Q: The target is the plasmid stabilization system protein ParE from the Telluria group, with this sequence: MRLLISRRAACDLDEIAGYIARHNLQRAASFVVELRQQCQALTRMPLAFRARSDVFPGLRICSYQRYLILYRAEGGAVHVLRIAHSARDLRALLQ
The starting antibody Fv is: VH: EVQLVESGGGLVKPGGSLKLSCTASGFTFSSRLMSWVRQTPEKRLEWVAFITGDGGYKYYPDTVKGRFTISRDNAENTLYLQMSSLKSEDTAIYYCARHSYFLMAYWGLGTTLTVSS VL: DIQMTQSPSSLSASLGGRVTITCKASQDIKKLLAWYQHKPGKGPRLLIHYATYLRPGIPSRFSGSGSGRDYSFSISNLEPEDVATYYCLQLYKNISFGAGTKLELK

The two are predicted to dock like this:
Amino acid sequence: MRLLISRRAACDLDEIAGYIARHNLQRAASFVVELRQQCQALTRMPLAFRARSDVFPGLRICSYQRYLILYRAEGGAVHVLRIAHSARDLRALLQ
Amino acid sequence: EVQLVESGGGLVKPGGSLKLSCTASGFTFSSRLMSWVRQTPEKRLEWVAFITGDGGYKYYPDTVKGRFTISRDNAENTLYLQMSSLKSEDTAIYYCARHSYFLMAYWGLGTTLTVSS
Amino acid sequence: DIQMTQSPSSLSASLGGRVTITCKASQDIKKLLAWYQHKPGKGPRLLIHYATYLRPGIPSRFSGSGSGRDYSFSISNLEPEDVATYYCLQLYKNISFGAGTKLELK
């Protein structure tokens, strides 16, 4: 399966990196790499993580540390929609 | 398309001040990390400043800390670099860069600063 | 601060050939290294990130390798458009570039 990271999710990654960089520039760079690798790993087991179709049709959620990767698996690809801190309101993120 | 246009370069005497601007288009400016990077006459690239999308965090190498201030006006899609106490070592082409995945992925064409007596 | 030693400073090669450029860091940078291409009158162009990953849209004749302190960048099947200066960038600490390698064709 292919990995497609949305424009909005790419912005989310930069915002997360900016937040971390306030205290640890090296960790900001490494954490972005870790999150991208986790997104790539979804293509091997796209249905392994919690389904939340109640929030958004076809939505699945993968946790990585205190962050959630919001994605769908369809059309031979994993579509990463958003990446957000676990305290964020999922419905508000996907409007 | 992503477009970054630097301006404000020129000739300044040592000890002087100058403010660079970079106008951005083709993306949501306020959500993107931005940097200034300079190329010296010796063709070395030196990272100069970094700012978060909301402007809440700014980072500088020791070579410019206290003399340079990065800022942004998200309403005008413009990035700034205020430079003071300029030295001959600050002579360079200054590039505006937008990050993607924490890497400087899109760059302007640069604006030239010359610091000379 | 982390220092990057890039070699060679310049090289000349024939069309269709292969070149390799190296960067050595003063300490382990955990693959937090990128490679850039810079042509006169243009801004730098990001080619490779995390030492080995090719940016989408970059030709597969560009490649990167390495870990720890030692990193390499290679171009195979050289084309006229590859005439440029190439820089490594480390993002592990203090963010610093290598000194650059000027590539020319014979």

A: All structures and binding effects here are computational predictions, with no experimental measurement behind them.

Q: What does H:Tyr101→His do?

A: Predicted binding is sharply reduced. H: and L: mark the heavy and light chains, each numbered sequentially, and unprefixed residues are the target's. In CDR-H3, H:Tyr101 rests against Ala10, Leu13 and Arg36, while its backbone hydrogen-bonds to Asp14. The smaller, more polar histidine may fill that space less well here, but the mutant has no reliable pose to inspect.

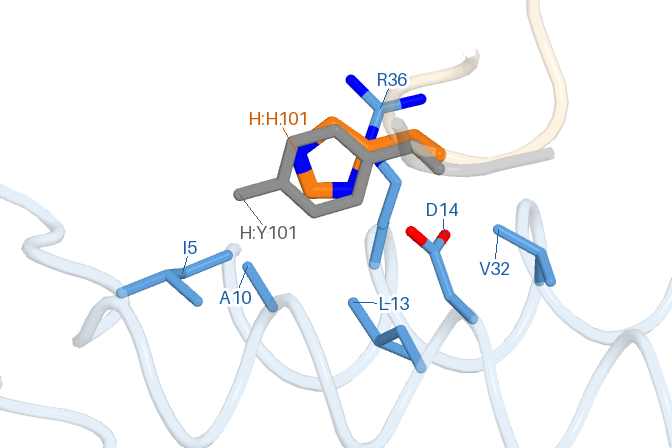
H:Tyr101→His near Ala10, Leu13, Asp14 and Arg36, with the old side chain gray, the new one orange and target residues blue. Throughout, dashed lines are the polar contacts of just the one model drawn; the discussion ignores those that don't recur across predictions.

Q: What about H:Ser31→Asn, H:Phe50→Met and L:Tyr53→Ala together?

A: This mutant underperforms in silico. H:Asn31 meets Cys11 as the serine does, but the other replacements give up light touches on Ala21 and Gln37. H:Tyr57 gains a hydrogen bond to Arg22 but leaves Ala21, H:Asp54 loses its salt bridge to Arg22, and H:Tyr59 loses Leu25. Removing two aromatic rings may loosen the fit, though no single replacement can be blamed.

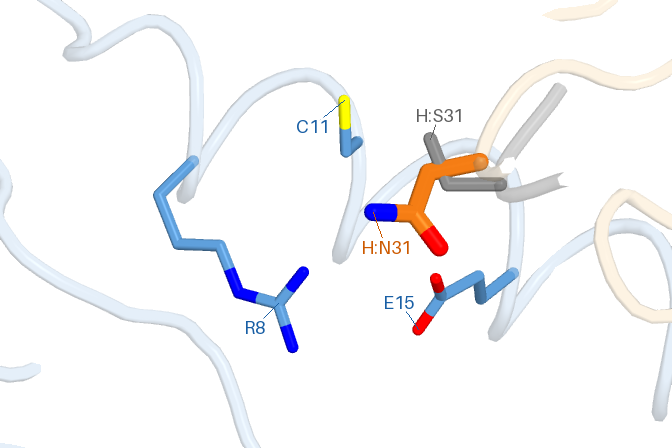
H:Ser31→Asn beside Arg8, Cys11 and Glu15.

Q: And H:Phe50→Trp alone?

A: It is less likely to bind, by the model. The CDR-H2 phenylalanine only grazes Ala21, whereas tryptophan sits against it, as does H:Phe102 now. These gains do not explain the decline; perhaps the larger ring crowds its neighbours.

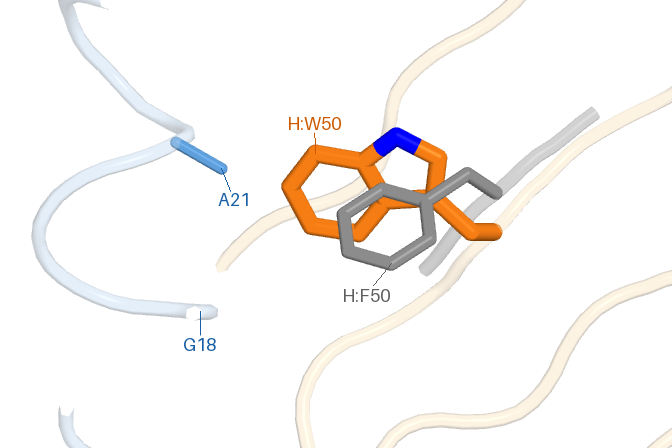
H:Phe50→Trp with Gly18 and Ala21.

Q: How does L:Tyr50→Ile fare?

A: Predicted binding is reduced. Both side chains reach Val33 from CDR-L2, but the mutant loses the contact between L:Ile95 and Leu25. A broad, flat ring may seat the light chain on this helix better than a short, branched group does.

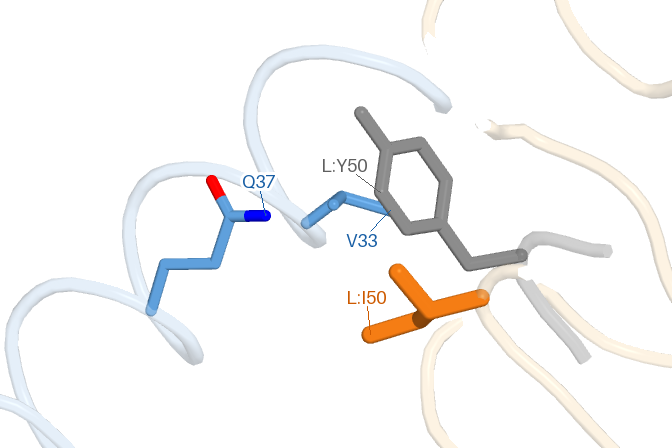
L:Tyr50→Ile near Val33 and Gln37.

Q: What happens with H:Tyr57→Thr, L:Lys93→Gly and L:Asn94→Gly?

A: Predicted binding is essentially unchanged, so the starting design remains the baseline. H:Thr57 keeps the tyrosine's contact with Arg22 but gives up both its packing on Ala21 and its hydrogen bond to that residue's backbone. H:Tyr59 takes over both roles. The CDR-L3 glycines brush Gln26 and Leu25, while L:Ile95 loses Leu25. Gains and losses seem to cancel.

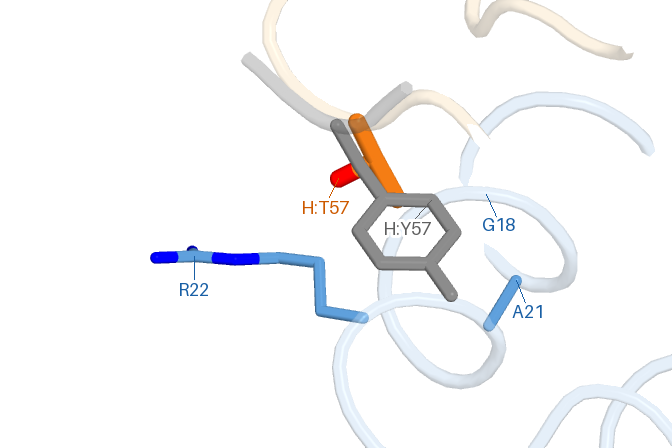
H:Tyr57→Thr alongside Gly18, Ala21 and Arg22.

Q: What comes of H:Gly53→Gln, L:Lys93→Gly and L:Ile95→Trp?

A: The mutant outperforms the baseline in silico, and all three replacements carry forward. Where H:Gly53 has no lasting contact, glutamine extends from CDR-H2 to hydrogen-bond with the Asp14 backbone. L:Trp95 meets Leu25 as isoleucine does, with a larger nonpolar face, and L:Gly93 just brushes it. H:Phe102 gains Ala21 while H:Thr52 loses Gly18. The new bond and larger ring are plausible contributors, but neither is isolated.

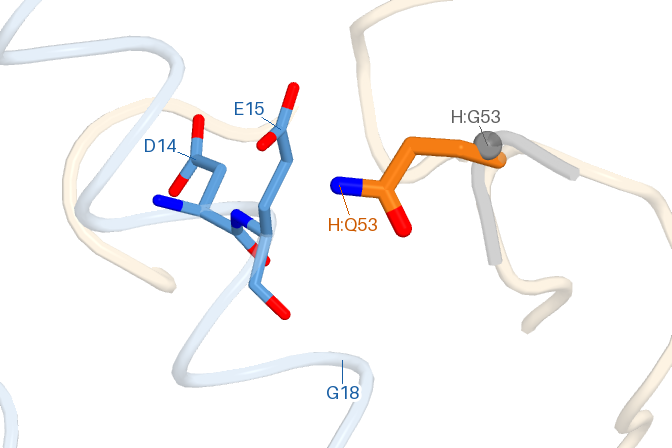
H:Gly53→Gln with Asp14, Glu15 and Gly18.

Q: What about H:Leu33→Phe, L:Tyr53→Gly and L:Asn94→Gly?

A: By the model, this mutant is far less likely to bind, and its pose is uncertain. In the baseline, H:Leu33 of CDR-H1 lightly touches Asp14, Ala17 and Gly18, L:Tyr53 grazes Gln37, and L:Asn94 has no steady partner. Phenylalanine might be too bulky so near the helix, or the glycines might slacken their loops; the effects cannot be separated.

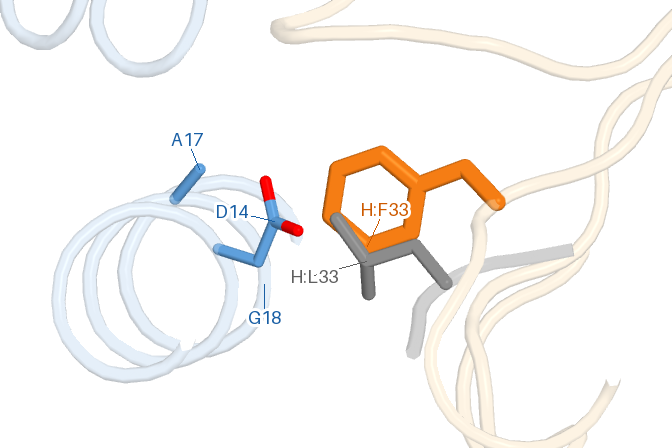
H:Leu33→Phe near Asp14, Ala17 and Gly18.

Q: How does H:Arg32→Tyr compare?

A: Predicted binding is improved, making this the new baseline. The CDR-H1 arginine forms a salt bridge with Asp14, while tyrosine lies against Cys11 instead. Pairing charges carries a cost in shedding water, so a stiff ring on a nonpolar side chain may be the better bargain here.

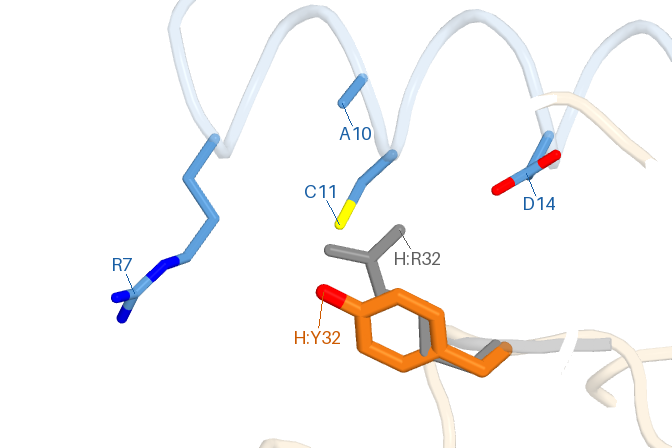
H:Arg32→Tyr among Arg7, Ala10, Cys11 and Asp14.

Q: What does H:Tyr57→Thr do by itself?

A: It is more likely to bind, by the model, and it is kept. In this background, tyrosine and threonine both simply rest against Arg22, so the contacts offer no explanation. The ring appears dispensable, although the same replacement brings no net gain when paired with the two CDR-L3 glycines in the starting design.

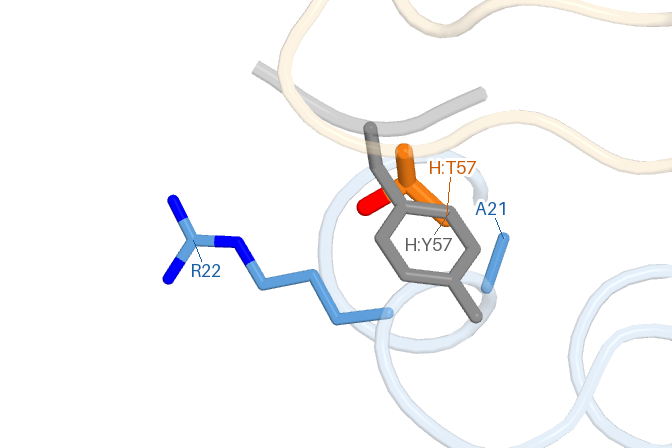
H:Tyr57→Thr beside Ala21 and Arg22.

Q: And H:Tyr101→His on this baseline?

A: It underperforms in silico. Histidine keeps the backbone bond to Asp14 and the packing on Arg36, and adds a contact with Ile5 and a hydrogen bond to Arg36. However, it loses Ala10 and Leu13, and the framework residue L:His49 loses its own bond to Arg36. The exchange seems to trade one polar link for another while leaving nonpolar surface uncovered.

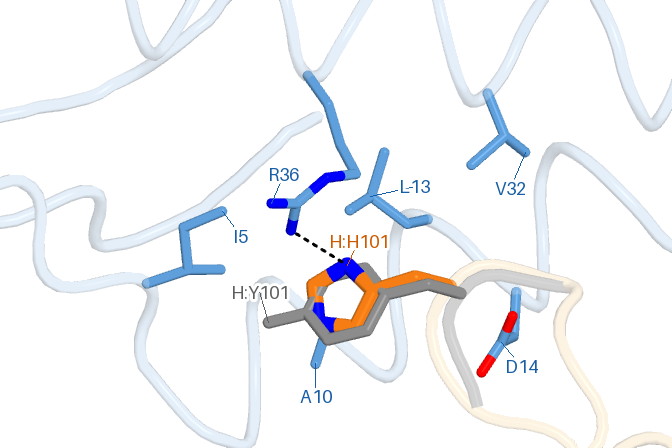
H:Tyr101→His with Ile5, Ala10, Leu13, Asp14 and Arg36.

Q: What is the effect of H:Phe102→Leu?

A: Predicted binding is reduced. This CDR-H3 phenylalanine spans Ala17, Leu25, Ala28, Ala29 and Val32, and its backbone hydrogen-bonds to Asp14. Leucine holds on to only the alanines. H:Phe50 gains Ala21 and H:Tyr101 gains Val32, but H:Thr52 loses Gly18 and L:His49 its bond to Arg36. Leucine is hydrophobic too, yet probably too small for this pocket between helices.

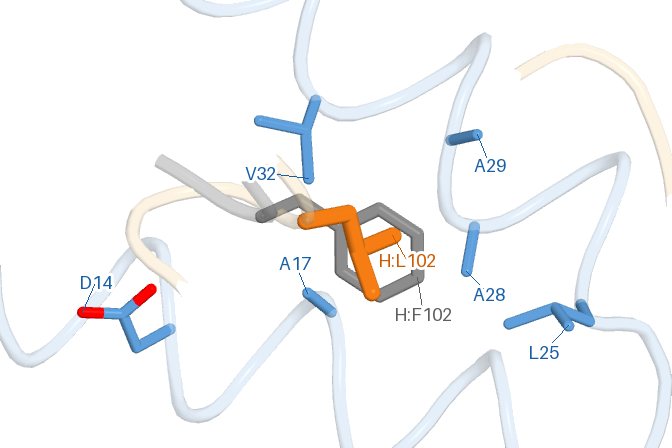
H:Phe102→Leu amid Asp14, Ala17, Leu25, Ala28, Ala29 and Val32.

Q: What about L:Arg55→Trp?

A: Predicted binding stays about level, and the baseline stands. The CDR-L2 arginine has no consistent target contact, tryptophan only skims Arg36, and L:Tyr50 loses Gln37. This position seems too peripheral for a large ring to add much.

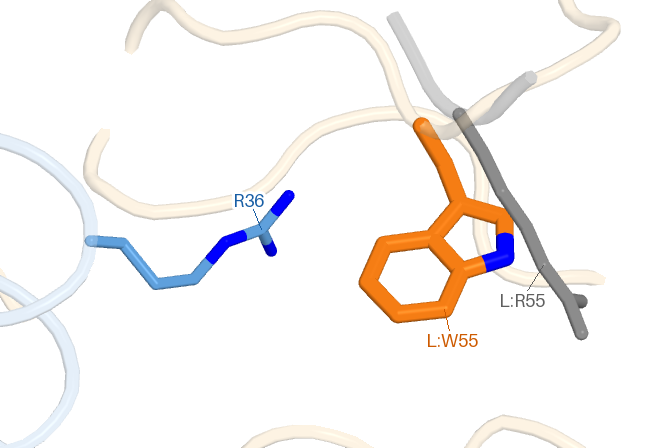
L:Arg55→Trp near Arg36.

Q: How does H:Thr52→Glu turn out?

A: It underperforms in silico by a wide margin. Threonine sits against Gly18, whereas glutamate forms a salt bridge with Arg22. H:Phe102 gains Ala21, but H:Phe50 loses Leu25. Glycine lets a partner come very close to the helix, and a long, charged side chain may fit that tight spot poorly, salt bridge or not.

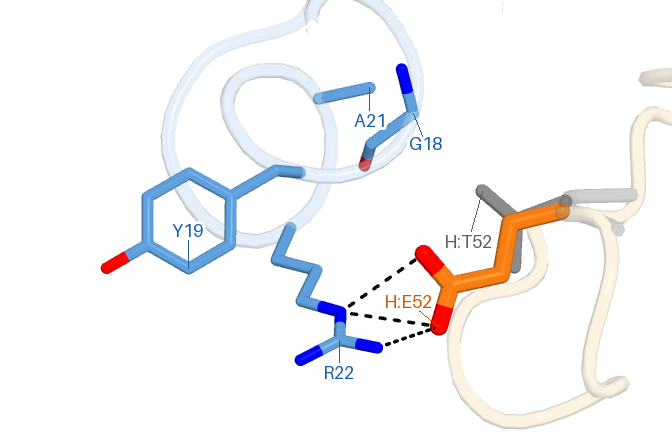
H:Thr52→Glu with Gly18, Tyr19, Ala21 and Arg22.

Q: What if H:Tyr101→His comes with L:Ala51→Val?

A: The pair outperforms the baseline in silico, and both are kept. Histidine now retains the tyrosine's contacts with Ala10, Leu13, Arg36 and Asp14, while adding Ile5 and a hydrogen bond to Arg36. L:Val51, like alanine, has no stable target contact, yet nearby L:Leu32 gains Ala29, L:His49 settles against Arg36 and L:Tyr50 gains Val32. Contacts with Gly18, Ala21 and Gln37 are lost.

Histidine alone underperforms on the same baseline, so valine makes the difference, perhaps by reshaping CDR-L2. Its effect without histidine is unknown.

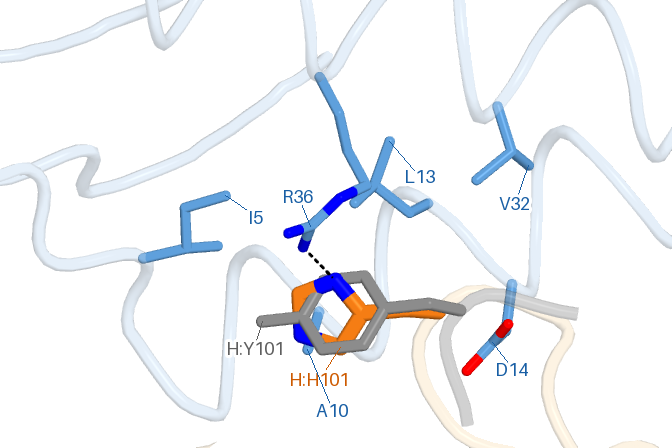
H:Tyr101→His near Ile5, Ala10, Leu13, Val32 and Arg36.

Q: And L:Leu32→Met?

A: The model rates it less likely to bind. The CDR-L1 leucine covers Ala29, Ser30 and Val33, while methionine misses Val33. A branched side chain apparently matches this stretch of helix better than a slender, flexible one.

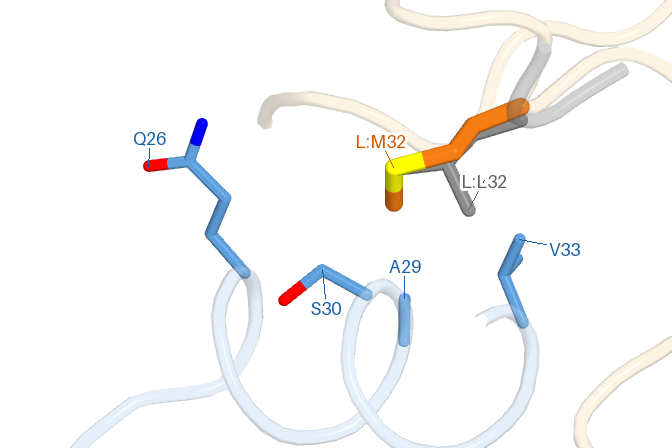
L:Leu32→Met beside Gln26, Ala29, Ser30 and Val33.

Q: What happens with H:Gln53→Asn, H:Thr57→Tyr and H:His101→Tyr?

A: Predicted binding is greatly reduced. Asparagine, one carbon shorter than glutamine, loses the bond to the Asp14 backbone and merely grazes Glu15. H:Tyr57 still meets Arg22. H:Tyr101 keeps Ala10, Leu13 and Asp14 but loses Ile5 and both interactions with Arg36. H:Thr52 regains Gly18, while L:Tyr50 loses Val32 and Arg36, and L:Tyr53 loses Gln40. Weaker holds on Asp14 and Arg36 probably matter, though blame cannot be apportioned.

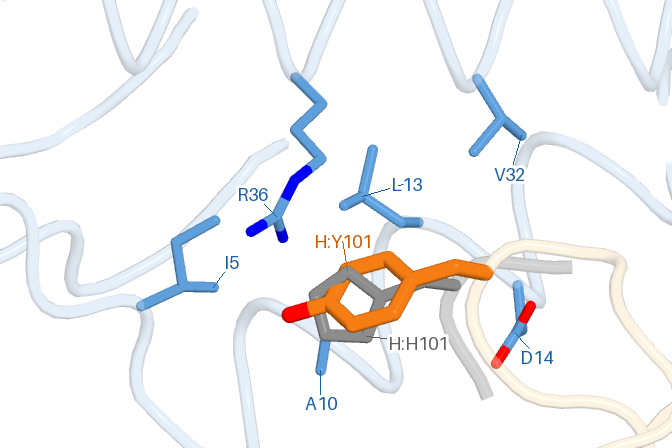
H:His101→Tyr with Ile5, Ala10, Leu13, Asp14 and Arg36.

Q: Which design is best overall?

A: The one carrying H:Arg32→Tyr, H:Gly53→Gln, H:Tyr57→Thr, H:Tyr101→His, L:Ala51→Val, L:Lys93→Gly and L:Ile95→Trp. It far outperforms the starting design in silico, with a confidently modelled interface. Its sequence is: VH: EVQLVESGGGLVKPGGSLKLSCTASGFTFSSYLMSWVRQTPEKRLEWVAFITQDGGTKYYPDTVKGRFTISRDNAENTLYLQMSSLKSEDTAIYYCARHSHFLMAYWGLGTTLTVSS VL: DIQMTQSPSSLSASLGGRVTITCKASQDIKKLLAWYQHKPGKGPRLLIHYVTYLRPGIPSRFSGSGSGRDYSFSISNLEPEDVATYYCLQLYGNWSFGAGTKLELK

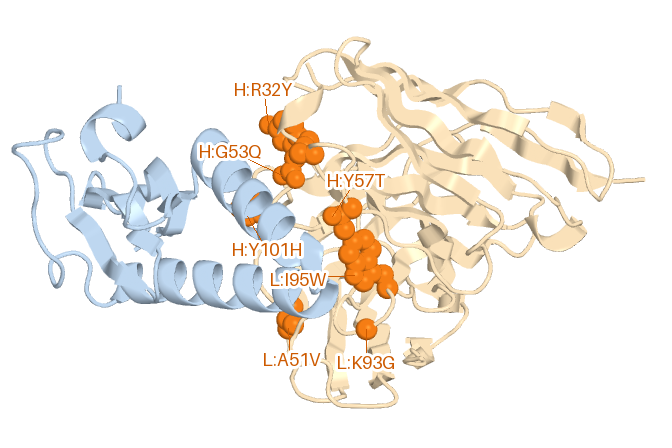
The whole final complex, with the target pale blue, the binder pale orange and side chains that differ from the start as orange spheres.

Q: What does this target want from a binder?

A: The predictions favor close nonpolar packing on its helices, secured by hydrogen bonds to Asp14 and Arg36. CDR-H3 is central: H:Phe102 fills the pocket running from Ala17 to Val32, and its backbone and that of H:His101 both bond to Asp14. Position H:101 needs a ring covering Ala10 and Leu13, and histidine is favored only in the design that also has L:Val51.

Around this core, the favored design has H:Gln53 reaching the Asp14 backbone, H:Tyr59 bonding to the Ala21 backbone, and the aromatic H:Phe50, H:Tyr59 and L:Trp95 gathered on Leu25. Branched L:Leu32 and aromatic L:Tyr50 cover Val33, with L:His49 engaging Arg36. Tyrosine is preferred to arginine at H:32, and compact threonine suits H:52 and H:57.

The predictions argue against shrinking H:Phe102, enlarging H:Phe50, removing the ring of L:Tyr50, swapping L:Leu32 for methionine or putting glutamate at H:52. A salt bridge alone is a poor guide here: predicted binding improves when one to Asp14 is given up and falls steeply when one to Arg22 is added.